Interviewer: What is the target?

Designer: It is MmlI, the 4-methylmuconolactone methylisomerase of Cupriavidus. The site is mostly helical, with adjoining loop and strand residues.

Interviewer: The target sequence is MIRMLYLLVKPEGMSDDTFRAECLRHDEMSRGVPGLHKYEVRLVAEQPTDTHVPFFDIGHVDAIGECWFENEAAYESYLASDIRKEWFEHGKTFIGQLKPFRTAPVSGDDNVAG

The starting binder, a nanobody, is EVQLLESGGGLVQPGGSLRLSCAASGRTSIILNMAWFRQAPGKERELVSEIWGNGYIDYADSVKGRFTISRDNSKNTLYLQMNSLKPEDTAVYYCNARTFYDGEFREYWGQGTLVTVSS

Structure prediction before any mutation:
């Protein structure tokens, strides 16, 4: 599977309650997005700083999102869909900053057609 | 706007089968999910099955294993294959679609098609 990870920061002045409600709405909409196998969003409860290795500061983060795609064809279908465009327009109303990562498994391959 | 046109209802004996169709037209590219609902005389309308744009499917407990929902995206048509029909499946069946566009959720209904399972 192709897995995209996102760090989310809410807009300046948005309440935690409003941000949480919009995350729920975004999650509900995600089931309507073609090619998107799964979407998950989790709120950041805390950002611990006491680690057994040197601390790496990424700044404040409000939520972590993740998208799963079965393969490259599903990902391309997703990118082209009108529902994804509307889903991203909704995202612009409650996401102030976004940092995406395309990830790979430690072992095995992402399932790529061909 | 989305328009929904249902077909395939009728009279069938217990144990029989029917296939319902719902053709969607208009702004179909923004449909989040489509569903079948039914309403029996003297009862409230209930969800029978739904299918979402990402392929998620759900069924009411009373129809699991007997009914199969599917969608042909190339034809924008929703189907309900109803097998092992029982008298309690007698109802008007409605096609439903939900959309999200320009910040608004909208819901659309077909006119309904009658299914009668006569014992």
């Amino acid at each position: 599977m192709i897995r995209m990870l996102y760090l989310l920061v809410k807009p300046e002045g948005m309440s935690d309650d409003t941000f949480r409600a919009e995350c729920l709405r975004h999650d509900e909409m995600s089931r309507g997005v073609p090619g998107l196998h799964k979407y998950e969003v989790r709120l950041v409860a805390e950002q611990p700083t006491d680690t057994h290795v040197p601390f790496f500061d990424i700044g404040h983060v409000d939520a972590i999102g993740e998208c799963w795609f079965e393969n490259e064809a599903a990902y391309e279908s997703y990118l082209a869909s009108d529902i994804r465009k509307e889903w991203f327009e909704h995202g612009k109303t409650f996401i102030g900053q976004l940092k995406p990562f395309r990830t790979a498994p430690v072992s095995g391959d992402d399932n790529v057609a061909g | 706007e989305v328009q929904l046109l249902e077909s395939g209802g009728g009279l069938v004996q217990p144990g029989g089968s029917l296939r319902l169709s719902c053709a969607a037209s208009g702004r179909t590219s923004i449909i989040l999910n489509m569903a079948w609902f039914r309403q029996a005389p003297g009862k409230e309308r209930e969800l029978v099955s739904e299918i979402w744009g990402n392929g998620y499917i759900d069924y009411a407990d009373s129809v699991k294993g007997r009914f199969t929902i599917s969608r042909d995206n190339s034809k924008n048509t929703l189907y309900l294959q109803m097998n092992s029909l029982k008298p309690e499946d007698t109802a008007v069946y409605y096609c439903n679609a939900r959309t999200f566009y320009d910040g608004e959720f909208r819901e659309y209904w077909g006119q309904g098609t009658l299914v009668t399972v006569s014992s």

How should I read your answers?

Designer: All structures and binding effects are computed, not measured, and may be mistaken. Numbering runs sequentially along each chain, without an antibody scheme. Each variant is built on, and compared with, the best design so far.

Interviewer: Which way is N54S, in CDR2, predicted to shift affinity?

Designer: Neither way, so it is not kept. Like asparagine, serine rests against the target's R31 and shares a backbone-to-backbone hydrogen bond with it, which needs no particular side chain. An added hydrogen bond to R31's backbone brings no evident benefit.

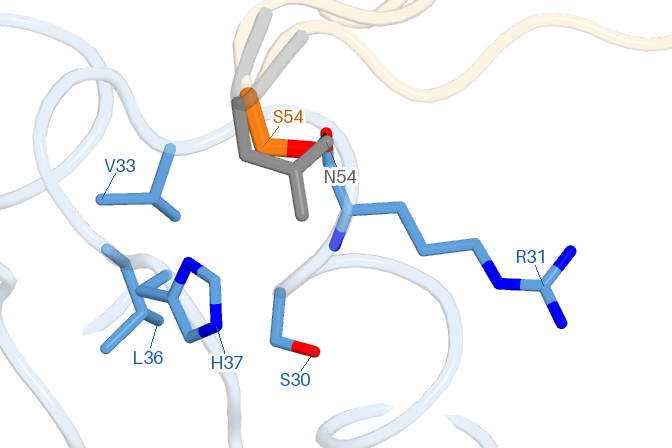
N54S near the target's R31 and H37, with the old side chain gray, the new one orange and target residues blue. Throughout, dashed lines are the polar contacts of just the one model drawn; the text follows the consensus of the predictions, so the two can differ.

Interviewer: Do I30D in CDR1 and F100I in CDR3 make the modelled association less stable?

Designer: Yes, much less. Originally I30 lies against the target's I83, and F100 against M29 and H90. The variant has no reliable pose. Putting charge beside a hydrophobic residue or losing the ring could each be responsible.

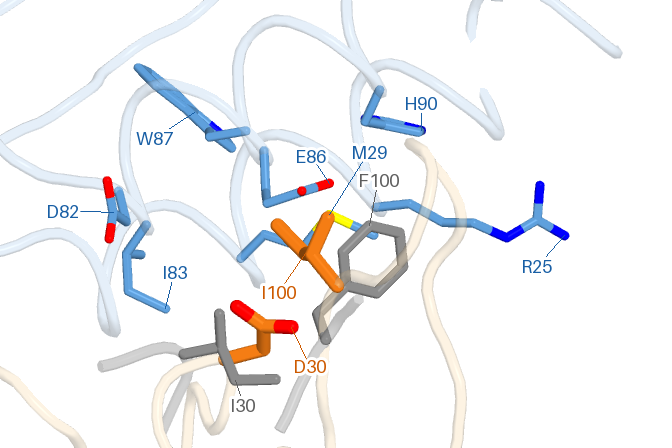
I30D and F100I with the target's M29, I83 and H90.

Interviewer: What affinity change is expected for S29Y, in CDR1?

Designer: A decrease. Serine hydrogen-bonds to the target's D82. Tyrosine may be too bulky to do the same, though its placement is too uncertain to tell.

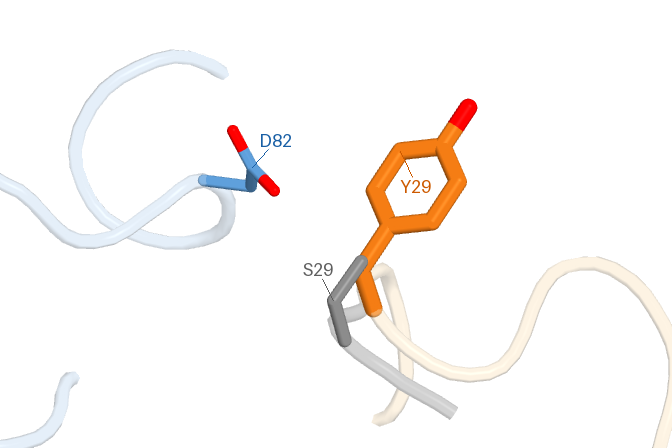
S29Y beside the target's D82.

Interviewer: Is the variant with Y56R in CDR2 and Y101L in CDR3 a worse predicted binder?

Designer: No, it is equivalent, and is not kept. Y56 only grazes the target's R31, and arginine finds no lasting partner. Leucine leans on E86 as tyrosine does, suggesting that ring is dispensable. The binder's D102 also comes near the like-charged E86.

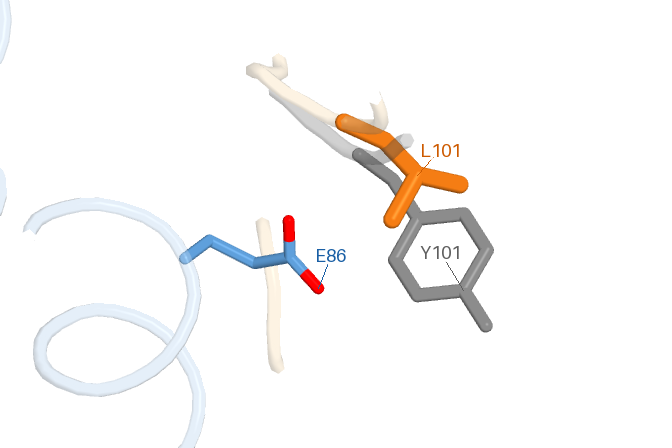
Y101L beside the target's E86.

Interviewer: Would F105E, in CDR3, count as affinity-maturing in the predictions?

Designer: Yes, and it is carried forward. Phenylalanine packs against the target's R25 and M29, while glutamate only brushes them. The binder's L32 gains contact with M29, but its R98 loses a salt bridge to E28. These contacts don't clearly explain the gain.

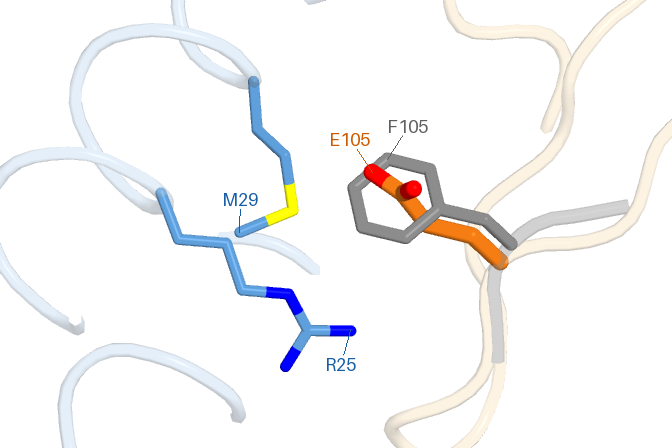
F105E with the target's R25 and M29.

Interviewer: For tighter binding, is the variant with Y56D and F100Y worth synthesizing?

Designer: Likely yes: predicted binding improves, and both edits stay. Y56, by now resting on the target's R31, gives way to an aspartate that forms a salt bridge with it, and the binder's D58 forms another. Y100 keeps phenylalanine's contacts with M29, E86 and H90. Charge pairing is a plausible cause, but neither edit is isolated.

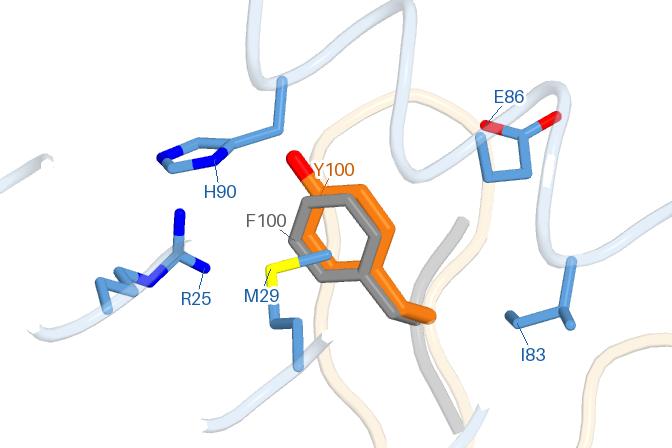
F100Y among the target's M29, E86 and H90.

Interviewer: In which direction do G53N and N54E, in CDR2, move predicted affinity?

Designer: Sharply downward. G53 and N54 both hydrogen-bond through their backbones to the target's R31 backbone, and the variant has no dependable pose. Larger side chains may obstruct that close approach.

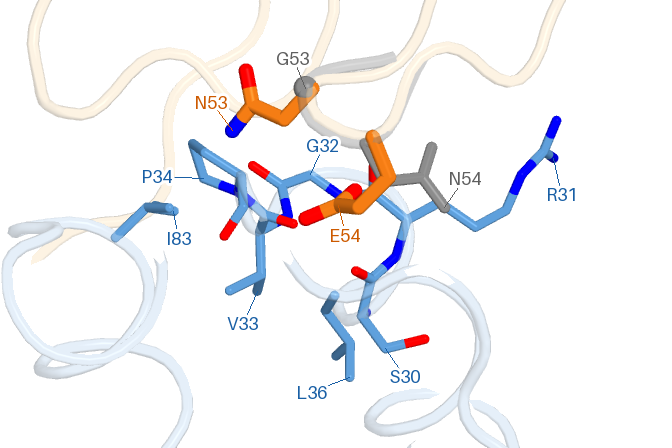
G53N and N54E, laid onto the earlier design's pose, near the target's R31, G32 and P34.

Interviewer: Do I30V in CDR1 and E104K in CDR3 destabilize the modelled complex?

Designer: No, it is predicted to be more stable, and both are carried forward. Isoleucine now just skims the target's D82 and I83, and valine skims those and E86. Neither residue at 104 holds a steady contact, so the contacts leave this gain unexplained.

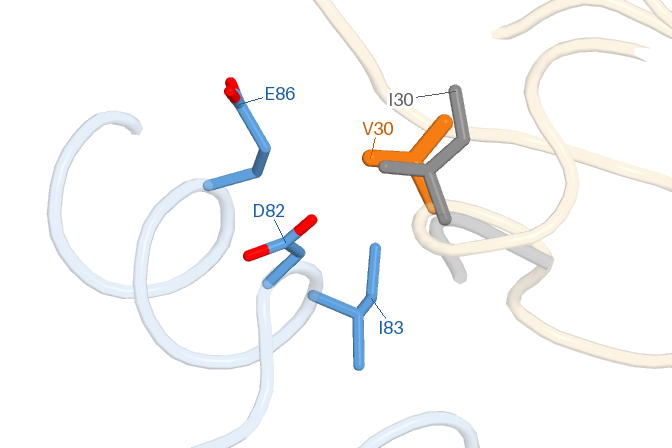
I30V near the target's D82, I83 and E86.

Interviewer: What is the expected affinity change for L32N, in CDR1?

Designer: A large decrease. Leucine nestles against the target's M29, G32 and I83, whereas asparagine hardly reaches them. A shorter, polar side chain seems a poor match for this hydrophobic patch.

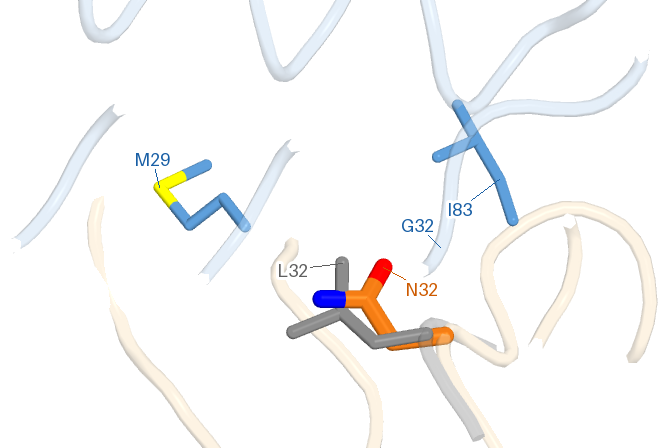
L32N facing the target's M29, G32 and I83.

Interviewer: Is the variant with S29N and, in CDR2, D58Q predicted to bind worse?

Designer: No, about equally, so the best design so far stands. Asparagine preserves serine's hydrogen bond to the target's D82. Glutamine gives up the salt bridge to R31, perhaps tolerably because D56 still pairs with it. The binder's D102 again nears E86.

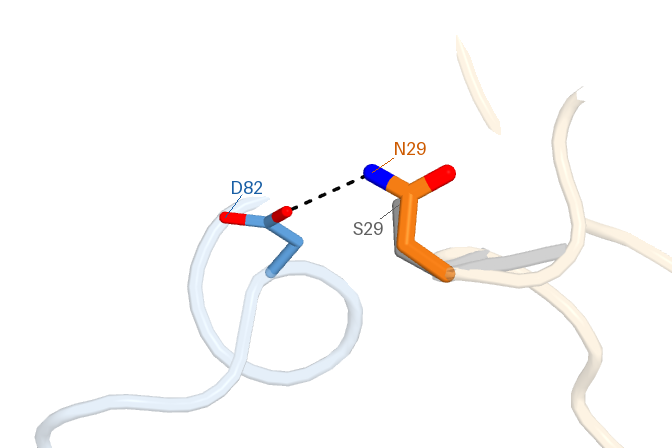
S29N beside the target's D82.

Interviewer: Is Y100L predicted to mature affinity?

Designer: No, to erode it. Leucine retains the target's M29 and E86 but trades H90 for W87, while the binder's E105 settles against M29. An aromatic ring seems better suited to reaching H90.

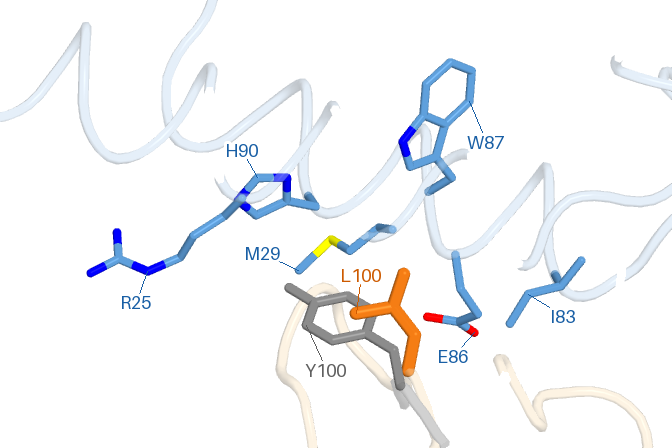
Y100L among the target's M29, E86, W87 and H90.

Interviewer: Would you synthesize the variant with S29T and L32I for tighter binding?

Designer: No, it is predicted to bind far worse. Threonine maintains the hydrogen bond to the target's D82. Isoleucine keeps G32 and I83 but misses M29, possibly because it branches closer to the backbone than leucine. Elsewhere in the binder, V30 gains packing on I83, Y100 loses H90, and D102 approaches E86.

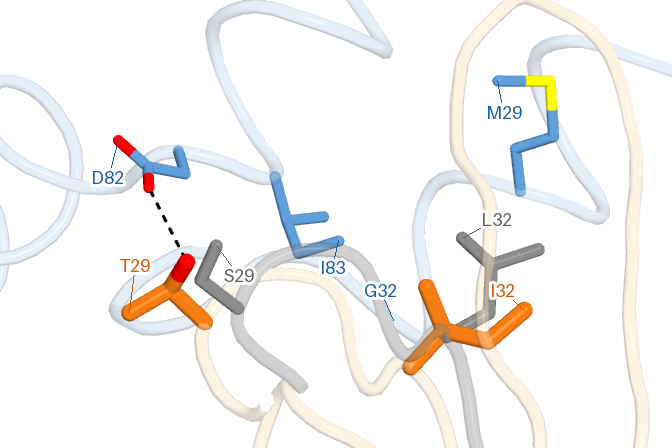
S29T and L32I with the target's M29, G32, D82 and I83.

Interviewer: Where do L32V and Y101Q send predicted affinity?

Designer: Down. Valine also reaches the target's G32 and I83 without M29, and glutamine only brushes E86, where tyrosine packs. Again the binder's Y100 loses H90 and D102 nears E86. The pattern suggests leucine's shape matters, though both edits could contribute.

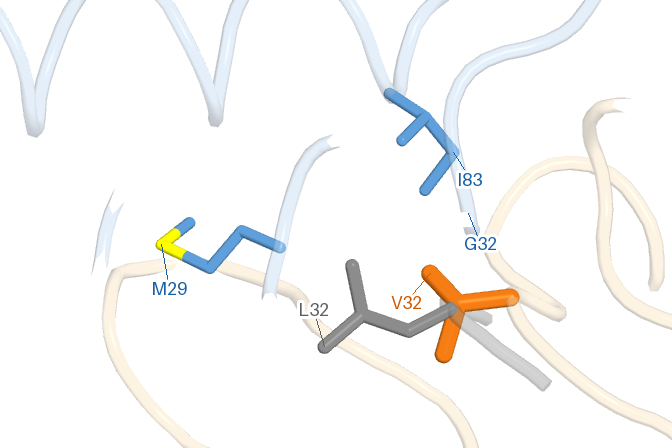
L32V facing the target's M29, G32 and I83.

Interviewer: Do N54E and Y100V make the predicted association less stable?

Designer: Yes, greatly. N54 normally holds the target's R31, and Y100 spans M29, E86 and H90. No trustworthy pose emerges, so I can't apportion the loss between the added charge and the missing ring.

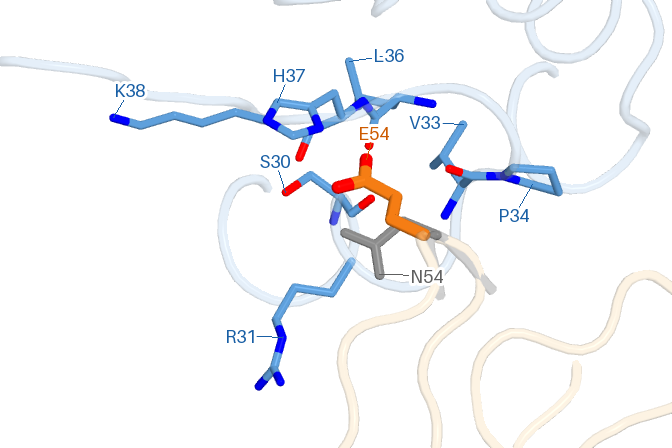
N54E, laid onto the earlier design's pose, near the target's R31, L36 and H37.

Interviewer: What should I expect of affinity with G53S and Y101Q?

Designer: A predicted decrease. Serine meets the target's G32 and P34 but lacks glycine's backbone hydrogen bond to R31, suggesting that even a small side chain displaces the loop. Glutamine keeps tyrosine's contact with E86, which the binder's D102 approaches. Neither edit is tested alone.

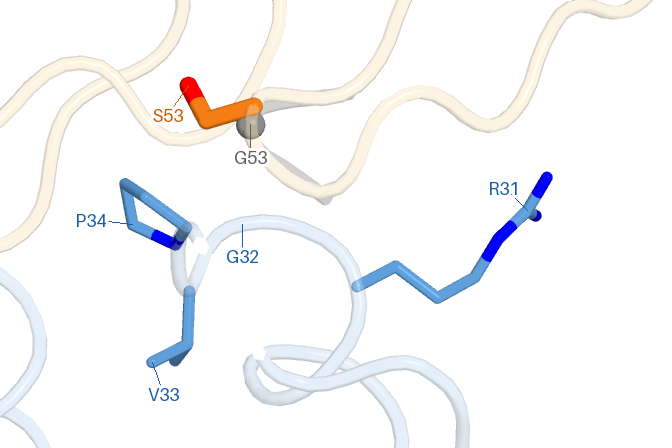
G53S near the target's R31, G32 and P34.

Interviewer: Is the variant with W52Y and D58F, both in CDR2, a worse modelled binder?

Designer: Yes, it is worse. Tryptophan covers the target's E28 and R31, while the smaller tyrosine covers only R31. Phenylalanine loses the salt bridge to R31 and gains no partner. Since the D58Q variant tolerates losing that bridge, I suspect the ring change, without proof.

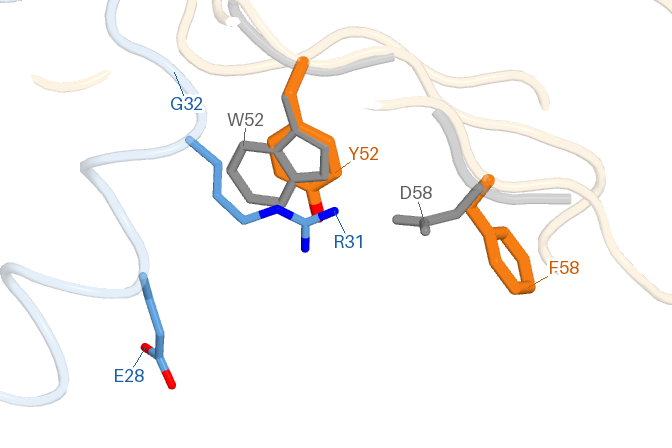
W52Y and D58F with the target's E28 and R31.

Interviewer: Would L32I with W52R be considered affinity-maturing?

Designer: No, predicted affinity falls steeply. Isoleucine again misses the target's M29. Arginine loses tryptophan's contact with E28 and sets a positive charge against R31, whose salt bridges to the binder's D56 and D58 vanish. Y100 also loses H90, and D102 nears E86. Repulsion may compound poorer packing.

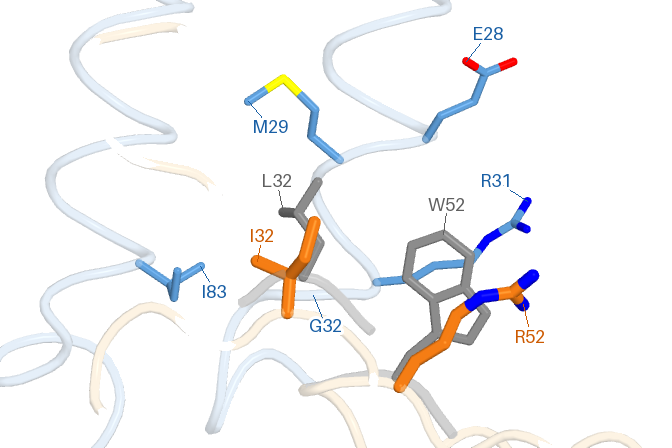
L32I and W52R with the target's E28, M29, R31 and I83.

Interviewer: Is the variant with G53D and N54D worth making for tighter binding?

Designer: No, it is expected to bind much worse. No credible pose replaces the backbone pairing of G53 and N54 with the target's R31. Acids might seem to suit an arginine, but these positions meet its backbone, which probably favors a close fit over charge.

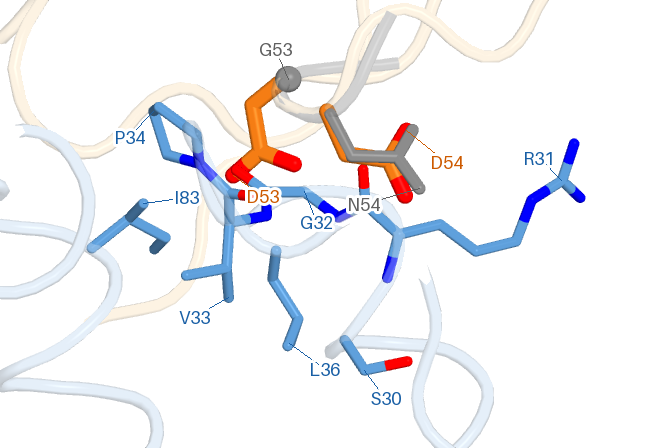
G53D and N54D, laid onto the earlier design's pose, near the target's R31, G32 and P34.

Interviewer: Which design is best overall?

Designer: The one carrying I30V, Y56D, F100Y, E104K and F105E. It has a confidently modelled interface and is predicted to bind far better than the start.

Its sequence is EVQLLESGGGLVQPGGSLRLSCAASGRTSVILNMAWFRQAPGKERELVSEIWGNGDIDYADSVKGRFTISRDNSKNTLYLQMNSLKPEDTAVYYCNARTYYDGKEREYWGQGTLVTVSS

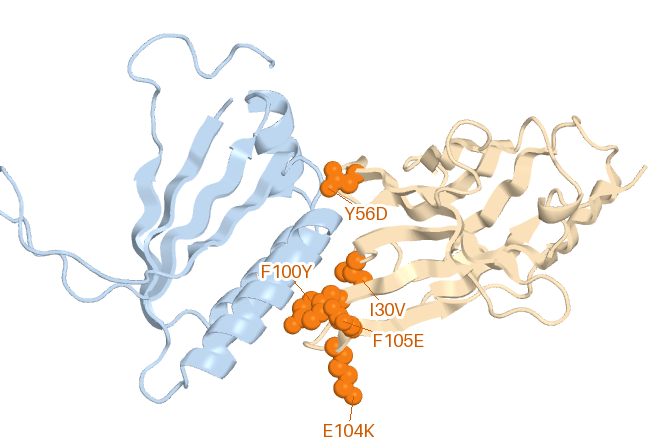
The whole final complex, with the target pale blue, the binder pale orange and side chains that differ from the start as orange spheres.

Interviewer: What does this target want from a binder?

Designer: The predictions favor leucine at binder position 32, against the target's M29, G32 and I83, and an aromatic ring at 100, reaching M29, E86 and H90. Around the target's R31, they favor tryptophan at 52, glycine at 53, a small neutral residue at 54, and acids at 56 and 58, though the one at 58 appears dispensable. Position 29 suits a small hydrogen-bonding partner for D82, while 101, against E86, seems more permissive.

They argue against bulk at 29, polar or beta-branched residues at 32, aliphatic residues at 100, positive charge at 52, and any side chain at 53 or acid at 54. Several of these cautions rest on paired edits, so they are less certain.